# Side-chain swaps in a minibinder against a ribosomal subunit interface protein

The target is a ribosomal subunit interface protein from Rhodospirillales. The site spans part of its β-sheet and a neighbouring helix, and the binder is a 90-residue miniprotein.

Target sequence: MQIPLQITFHGIDHSDAVETRIREKITKLQVICDRITSCRVVIEVHHRNTSNLHRKGEPFHIRVSLAVPGADLVVKRDPKDVHENEDIFVALREAFDSIERQLKDYAARQRGDVKTRANSGAAAEV

Starting binder: QLVYFGEVEDEEELEEFAYSELFDAIIVGKGVPREEARRLLRRYQRRGYYVVIFRRYDRRTGEYLYTLYLFRREEDAREFLRRYRRYRRQ

The two are predicted to dock like this:
Amino acid sequence: MQIPLQITFHGIDHSDAVETRIREKITKLQVICDRITSCRVVIEVHHRNTSNLHRKGEPFHIRVSLAVPGADLVVKRDPKDVHENEDIFVALREAFDSIERQLKDYAARQRGDVKTRANSGAAAEV
Amino acid sequence: QLVYFGEVEDEEELEEFAYSELFDAIIVGKGVPREEARRLLRRYQRRGYYVVIFRRYDRRTGEYLYTLYLFRREEDAREFLRRYRRYRRQ
């Protein structure tokens, strides 16, 4: 059940609560697809001033990537478009909702790819 | 559908660039030969993806290796490649 997970914090301090939430999100993804081989999460805040403290109005930049057989799935939450990005847990939920959608699409298309590989019909031809 | 092409010297540099840019994307066929890249291109174009193909010359083998980035929207594919070309000019 445990897959390699790398979590990186830039511009903010490490948070055990955030790590716990990320692991919970990954557990839910593994229920959807048991072929995930690794996950990487980057959480970043870009400060405009010399202050290193997170302030309200400084959005979180979150990148999530999943390695699956034959592909890497990547999403990033874009700041500036949604006030919800000012709350780290809201930003995490939205990032993980996005990668879940990619994961479901990928899993469904893998099944479809197998049926068209050799020919349009299963008959041995030509 | 159009195919978008880029050239890259260093695959690690491309991956760092891809992570720094904001796009929902799928990366397939990392560093594959030309024939496999063509097969992947046909497959994913038929499934409605817009494809950006990067190639790298592998000096160890003397062959080009290809990596495909898949996008649901053409505008994302175009913008990704446009940003990469600007990045390379710096």
């Amino acid at each position: 059940m445990q897959i390699p997970l790398q979590i990186t914090f830039h511009g903010i301090d490490h948070s055990d609560a955030v790590e716990t939430r990320i692991r919970e999100k990954i557990t839910k993804l593994q229920v959807i697809c048991d072929r995930i081989t690794s996950c990487r999460v980057v959480i970043e805040v870009h400060h405009r001033n010399t202050s290193n403290l997170h302030r309200k109005g400084e959005p979180f930049h979150i990148r999530v990537s999943l390695a699956v057989p034959g592909a890497d799935l990547v999403v990033k939450r874009d700041p500036k478009d949604v006030h919800e990005n000012e709350d780290i847990f809201v930003a995490l939920r939205e990032a993980f909702d996005s990668i879940e959608r990619q994961l479901k699409d990928y899993a469904a298309r893998q099944r479809g790819d197998v049926k068209t590989r050799a020919n349009s019909g299963a008959a041995a031809e030509v | 559908q159009l195919v978008y092409f880029g050239e890259v010297e260093d695959e690690e540099e491309l991956e760092e660039f891809a992570y720094s840019e904001l796009f929902d994307a799928i990366i397939v066929g990392k560093g594959v030969p030309r024939e496999e890249a063509r097969r992947l291109l046909r497959r994913y174009q038929r499934r409605g993806y817009y494809v950006v193909i990067f190639r790298r010359y592998d000096r160890r083998t003397g062959e080009y290796l290809y990596t495909l980035y898949l996008f649901r929207r053409e505008e994302d594919a175009r913008e990704f490649l446009r940003r990469y070309r600007r990045y390379r000019r710096q």

All structures and binding outcomes here are computed, and none has been tested by experiment.

## A25V

Predicted affinity decreases when A25V is made in the starting design. Valine adds a branched side chain to the binder's second strand, but neither version docks convincingly, so contacts cannot explain the difference.

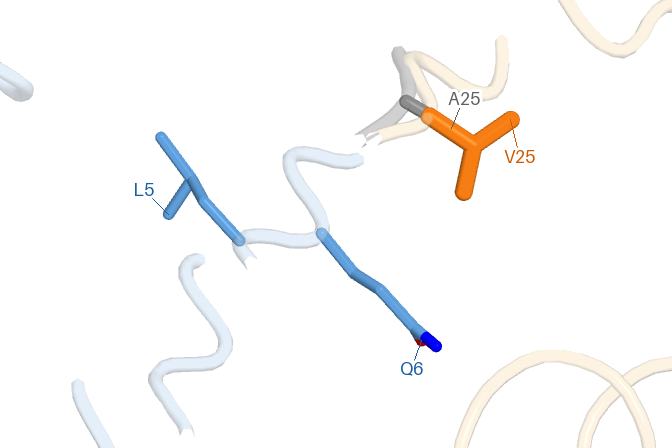
A25V near target Leu5 and Gln6, with the old binder laid onto the new pose (old side chain gray, new orange, target blue). Each close-up shows one of several predicted models, with close polar atoms joined by dashes; a bond that most other predictions lack is treated as absent in the text.

## F23M/Q45R

With F23M/Q45R, predicted affinity increases, and a credible pose appears. Met23, in a binder loop, only grazes target Val74 and Lys76, while Arg45 in the binder's second helix finds no lasting partner. Flexible methionine may fit more easily than a rigid ring, but neither swap is tested alone. This variant becomes the running best.

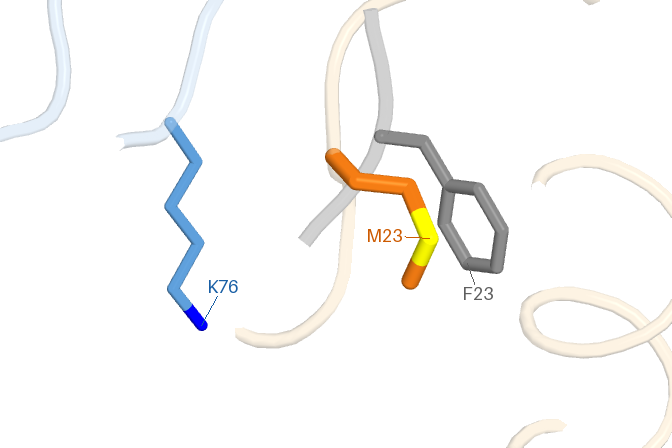
F23M beside target Lys76.

## I26D/V28Q

Predicted affinity decreases sharply with I26D/V28Q. In the running best, Ile26 and Val28 project from one face of the binder's second strand onto target Leu73 and Ala71, respectively. The variant has no reliable pose, probably because burying polar groups against this nonpolar patch is costly.

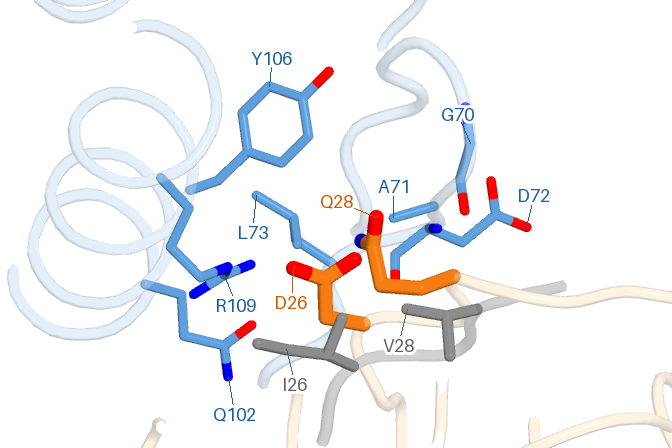
I26D/V28Q laid onto the earlier pose, with target Ala71, Leu73 and Tyr106.

## I27R/R47E

The pair I27R/R47E decreases predicted affinity. Binder Ile27 lies against target Asp72 and hydrogen-bonds to it backbone to backbone; binder Arg47, on the second helix, rests against the like-charged target Arg109. Both swaps look electrostatically complementary, yet the docking becomes uncertain, so charge matching alone does not explain this site.

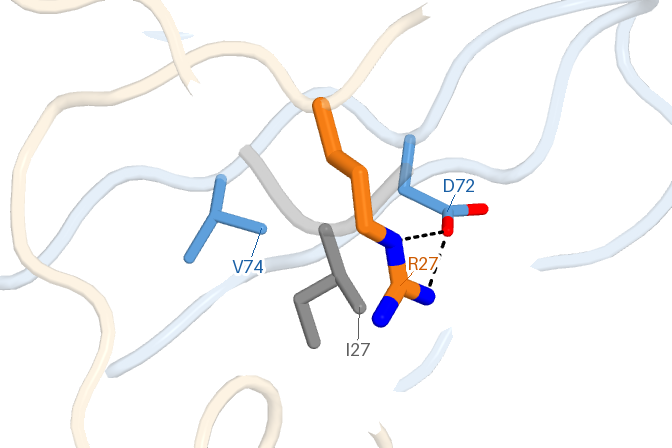
I27R with target Asp72 and Val74.

## A25S

A25S brings a decrease in predicted affinity. Binder Ala25 shares a backbone hydrogen bond with target Val74. Serine could in principle keep that bond, but no clear pose survives, suggesting that even an added hydroxyl is awkward here.

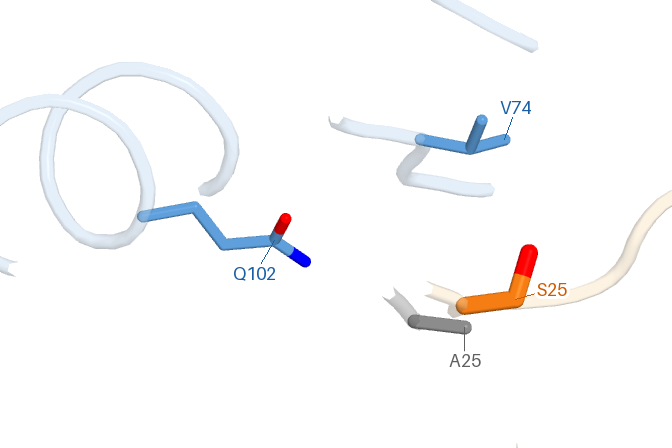
A25S with target Val74 and Gln102.

## I26E/V28L

For I26E/V28L, predicted affinity decreases steeply. Glutamate puts a charge where the binder met target Leu73, and leucine lengthens the side chain that met Ala71. Either could account for the loss of a defined pose.

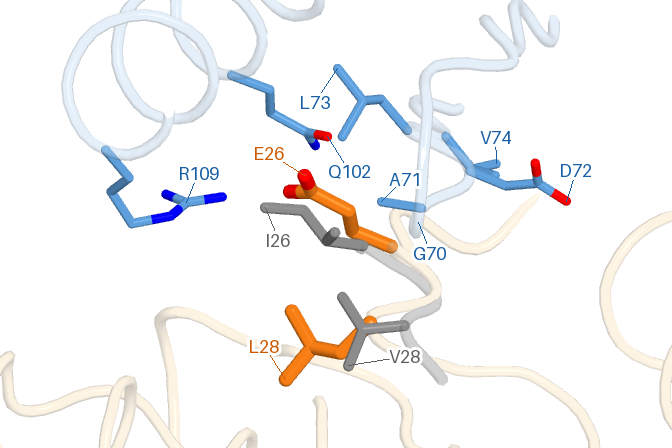
I26E/V28L overlaid on the earlier pose, near target Ala71 and Leu73.

## D24F/I27M

Predicted affinity decreases with D24F/I27M. Asp24, in the binder loop before the strand, contacts target Val75, hydrogen-bonds to the Lys76 backbone and forms a salt bridge with Arg77. A phenylalanine side chain offers no such polar chemistry, and methionine gives up the strand-favoring branching of Ile27. The variant cannot be placed reliably.

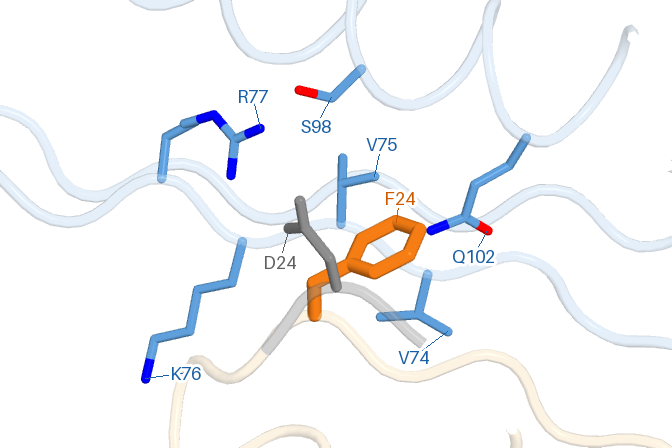
D24F laid onto the earlier pose, with target Val75, Lys76 and Arg77.

## Y44L

On its own, Y44L decreases predicted affinity. Tyr44, on the binder's second helix, has no persistent target contact at this stage, yet leucine leaves the docking unresolved. The contacts do not explain why.

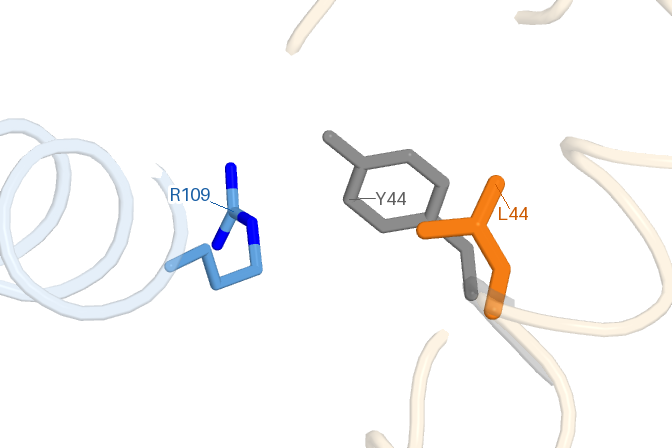
Y44L overlaid on the earlier pose, near target Arg109.

## S20T/I27A

A large decrease in predicted affinity follows S20T/I27A. Ser20, on the binder's first helix, only brushes target Arg63 and Lys76. Alanine at 27 removes the bulk that lay against target Asp72 and is a poorer strand former, which may be why the pose is lost, though threonine could contribute.

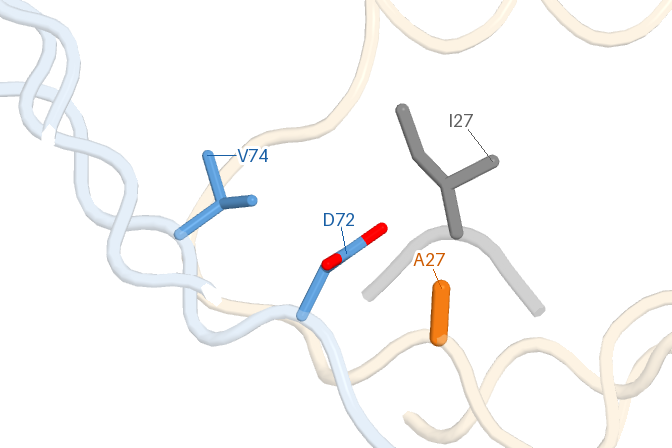
I27A with target Asp72 and Val74.

## A25Y

With A25Y, predicted affinity decreases greatly. No dependable pose remains, and I suspect the large ring obstructs the close approach that lets the binder backbone bond to target Val74.

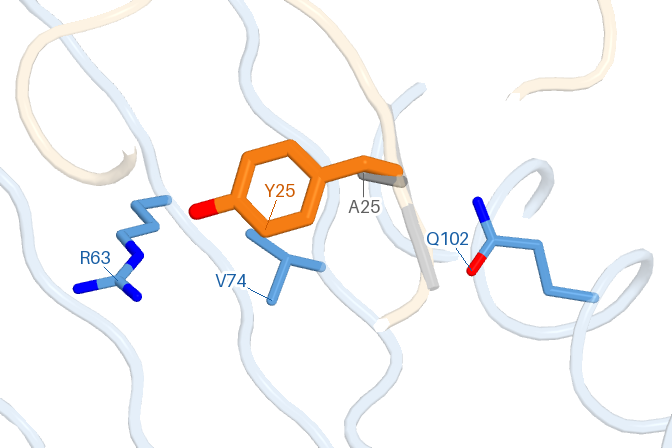
A25Y among target Arg63, Val74 and Gln102.

## D24Q/I27Y

D24Q/I27Y strongly decreases predicted affinity. Glutamine can still hydrogen-bond but lacks the charge that paired with target Arg77, while tyrosine puts a bulky ring where isoleucine met target Asp72. The binder's placement becomes doubtful, and the two effects cannot be separated.

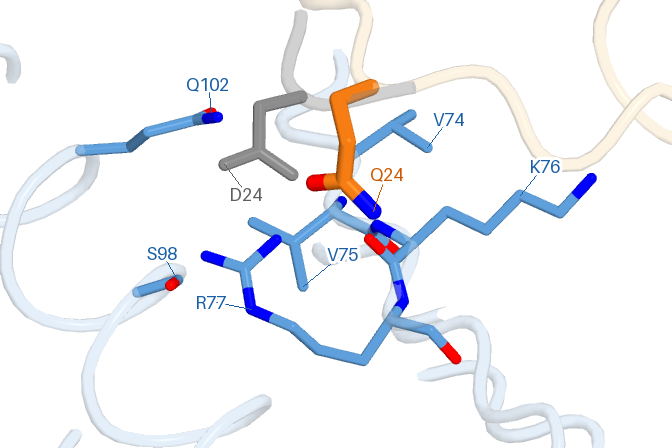
D24Q laid onto the earlier pose, beside target Val75, Lys76 and Arg77.

## L22G/D24Y

Predicted affinity decreases for L22G/D24Y. Glycine removes the binder loop's hydrophobic contact with target Val74, and tyrosine removes the carboxylate that faced Arg77. A looser, less well anchored loop would be consistent with the uncertain docking.

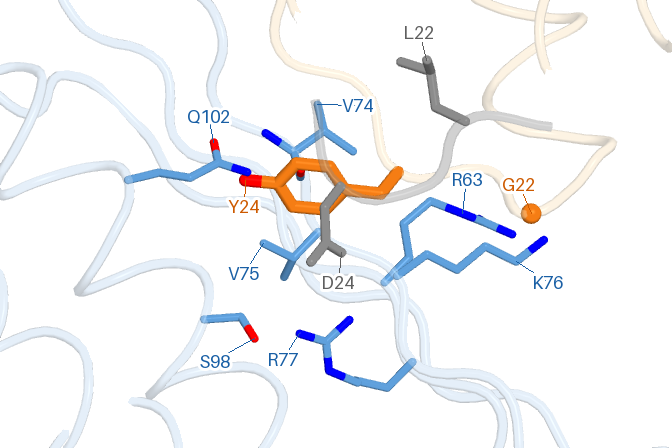
L22G/D24Y overlaid on the earlier pose, with target Val74, Lys76 and Arg77.

## I26E/I27Y

Combining I26E/I27Y decreases predicted affinity by a wide margin. The binder strand gives up adjacent isoleucines that lay on target Leu73 and Asp72, and no convincing pose remains. Packing and strand preference probably both suffer.

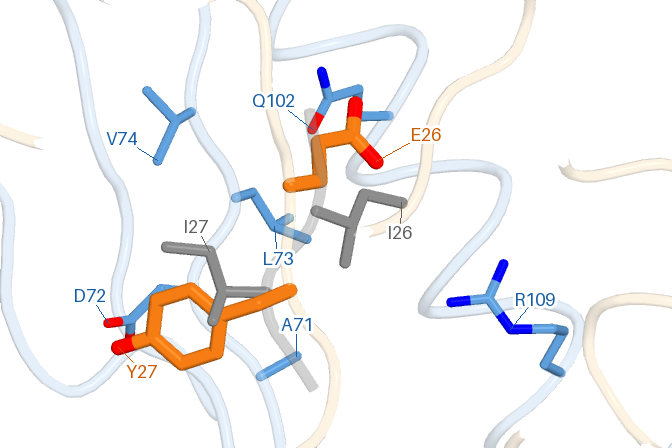
I26E/I27Y laid onto the earlier pose, along target Asp72, Leu73 and Val74.

## V28S/Y44R

Predicted affinity decreases sharply with V28S/Y44R. Serine offers little nonpolar surface to target Ala71, and arginine replaces a helix tyrosine that had no stable partner. The pose is lost, and since Y44L alone also lost it, either swap could be responsible.

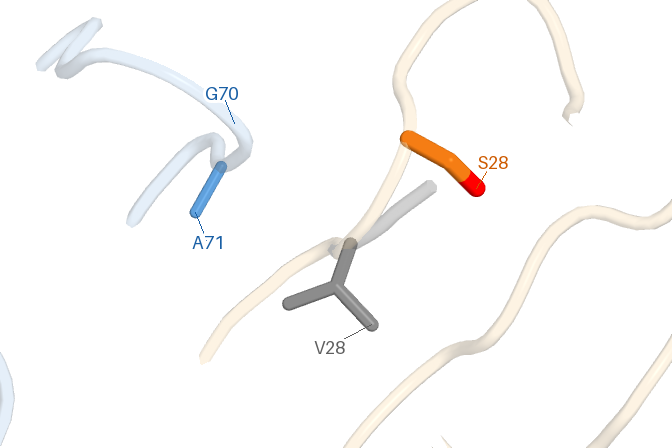
V28S overlaid on the earlier pose, near target Gly70 and Ala71.

## Q1D/R47W

Q1D/R47W increases predicted affinity. The binder's first residue makes no lasting contact either way. Trp47 lies against target Arg109 and Gln110, with a backbone hydrogen bond to Arg109; elsewhere, binder Ile26 and Tyr44 now contact target Tyr106, with Tyr44 also hydrogen-bonding to it. Relief of the arginine–arginine repulsion is a plausible reason, although the swaps are not separated. Both pass into the running best.

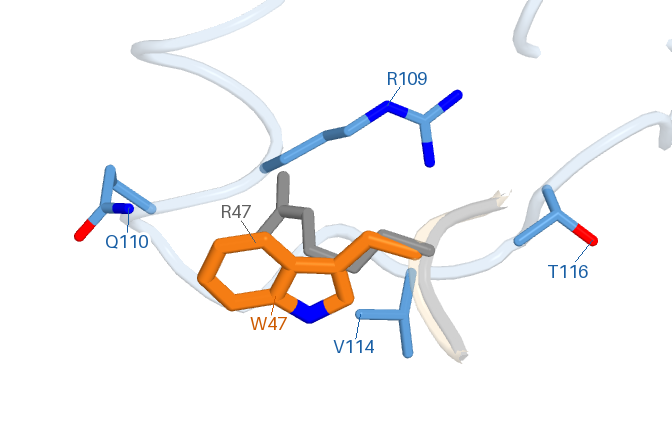
R47W near target Arg109 and Gln110, with the old binder laid onto the new pose.

## W47Q

With W47Q, predicted affinity increases greatly. Binder Gln47 gives up the ring's packing but keeps the backbone hydrogen bond to target Arg109 and adds one to Gln110, which binder Arg43 now hydrogen-bonds to as well. This polar stretch of target helix seems to suit an amide better than a large aromatic. The variant becomes the running best.

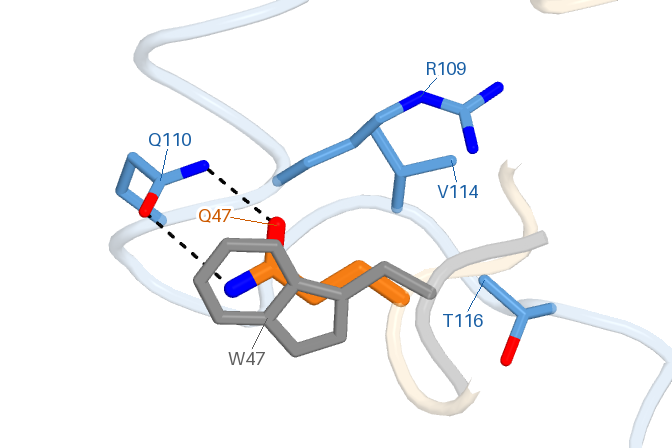
W47Q with target Arg109 and Gln110.

## A25V in the Gln47 background

Made in the new running best, A25V decreases predicted affinity. The pose holds, and binder Val25 keeps the backbone bond to target Val74 while adding side-chain contact with it. Binder Tyr19 gains contact with Val74 and a hydrogen bond to target Asp72, but binder Leu22 loses its hold on Val74. The added bulk apparently rearranges the packing at a net cost, despite the new contacts.

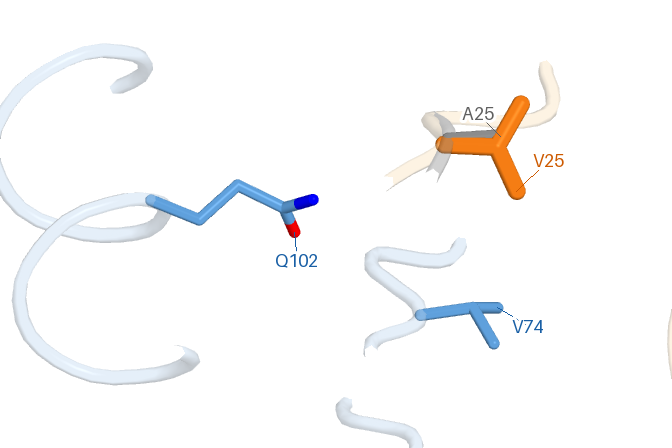
A25V with target Val74 and Gln102.

## V28L/R38Y

V28L/R38Y produces a large decrease in predicted affinity. Binder Val28 sat against target Ala71, whereas Arg38, on the binder's second helix, had no regular partner. The variant lacks a trustworthy pose; leucine may be the wrong shape despite being hydrophobic, though an effect of Tyr38 cannot be excluded.

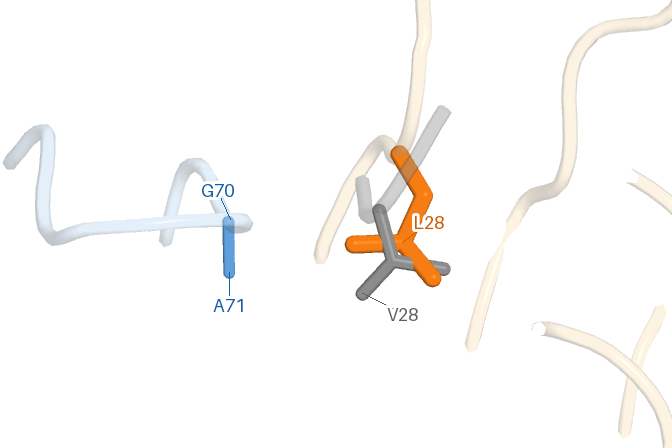
V28L laid onto the earlier pose, beside target Gly70 and Ala71.

## The overall best: Q1D/F23M/Q45R/R47Q

The best design is the one reached with W47Q. Its modelled interface is confident, and its predicted affinity is far above that of the start.

Final binder: DLVYFGEVEDEEELEEFAYSELMDAIIVGKGVPREEARRLLRRYRRQGYYVVIFRRYDRRTGEYLYTLYLFRREEDAREFLRRYRRYRRQ

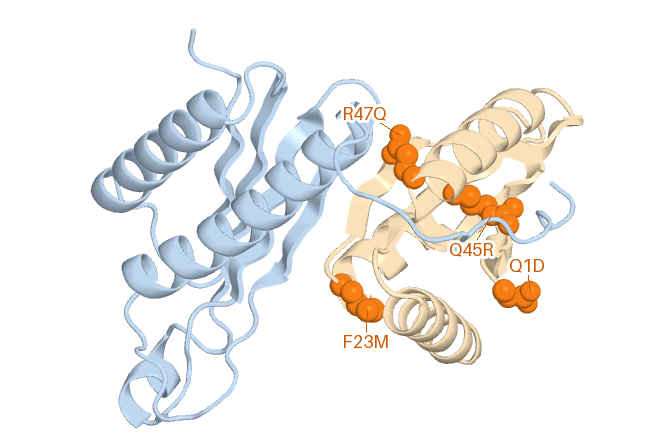
The final complex, with the target pale blue, the binder pale orange and the Q1D/F23M/Q45R/R47Q side chains as orange spheres.

## What this target wants

The predictions favor a binder strand that pairs with the target's sheet, through backbone hydrogen bonds from binder Ala25 to target Val74 and from binder Ile27 to target Asp72. Position 25 does best small, as alanine outperforms serine, valine and especially tyrosine. Branched hydrophobic residues suit the rest of the strand: Ile26 covers target Leu73, Gln102 and Tyr106, and Val28 meets Ala71. Every variant altering binder position 26 or 28 fares much worse, although each carries two swaps.

Around the strand, binder Tyr19 rests on target Arg63, Leu22 covers Val74, and Lys30 forms a salt bridge with Asp72. Binder Asp24 contacts target Val75 and hydrogen-bonds to the Lys76 backbone, though its earlier salt bridge to Arg77 is absent from the final model.

Along the target helix, the predictions favor hydrogen-bonding side chains. The clearest case is a neutral amide at binder position 47, facing target Arg109 and Gln110. It is accompanied by binder Arg43 bonding to Gln110, Tyr44 bonding to Tyr106, Tyr49 lying against Arg109, and Arg72 pairing with Asp105.

The models argue against added bulk at binder position 25 and against losing Tyr44. With the caution that paired swaps require, they also disfavor acids at 26, replacing Asp24, Ile27 or Val28, and a positive charge at 47 beside target Arg109.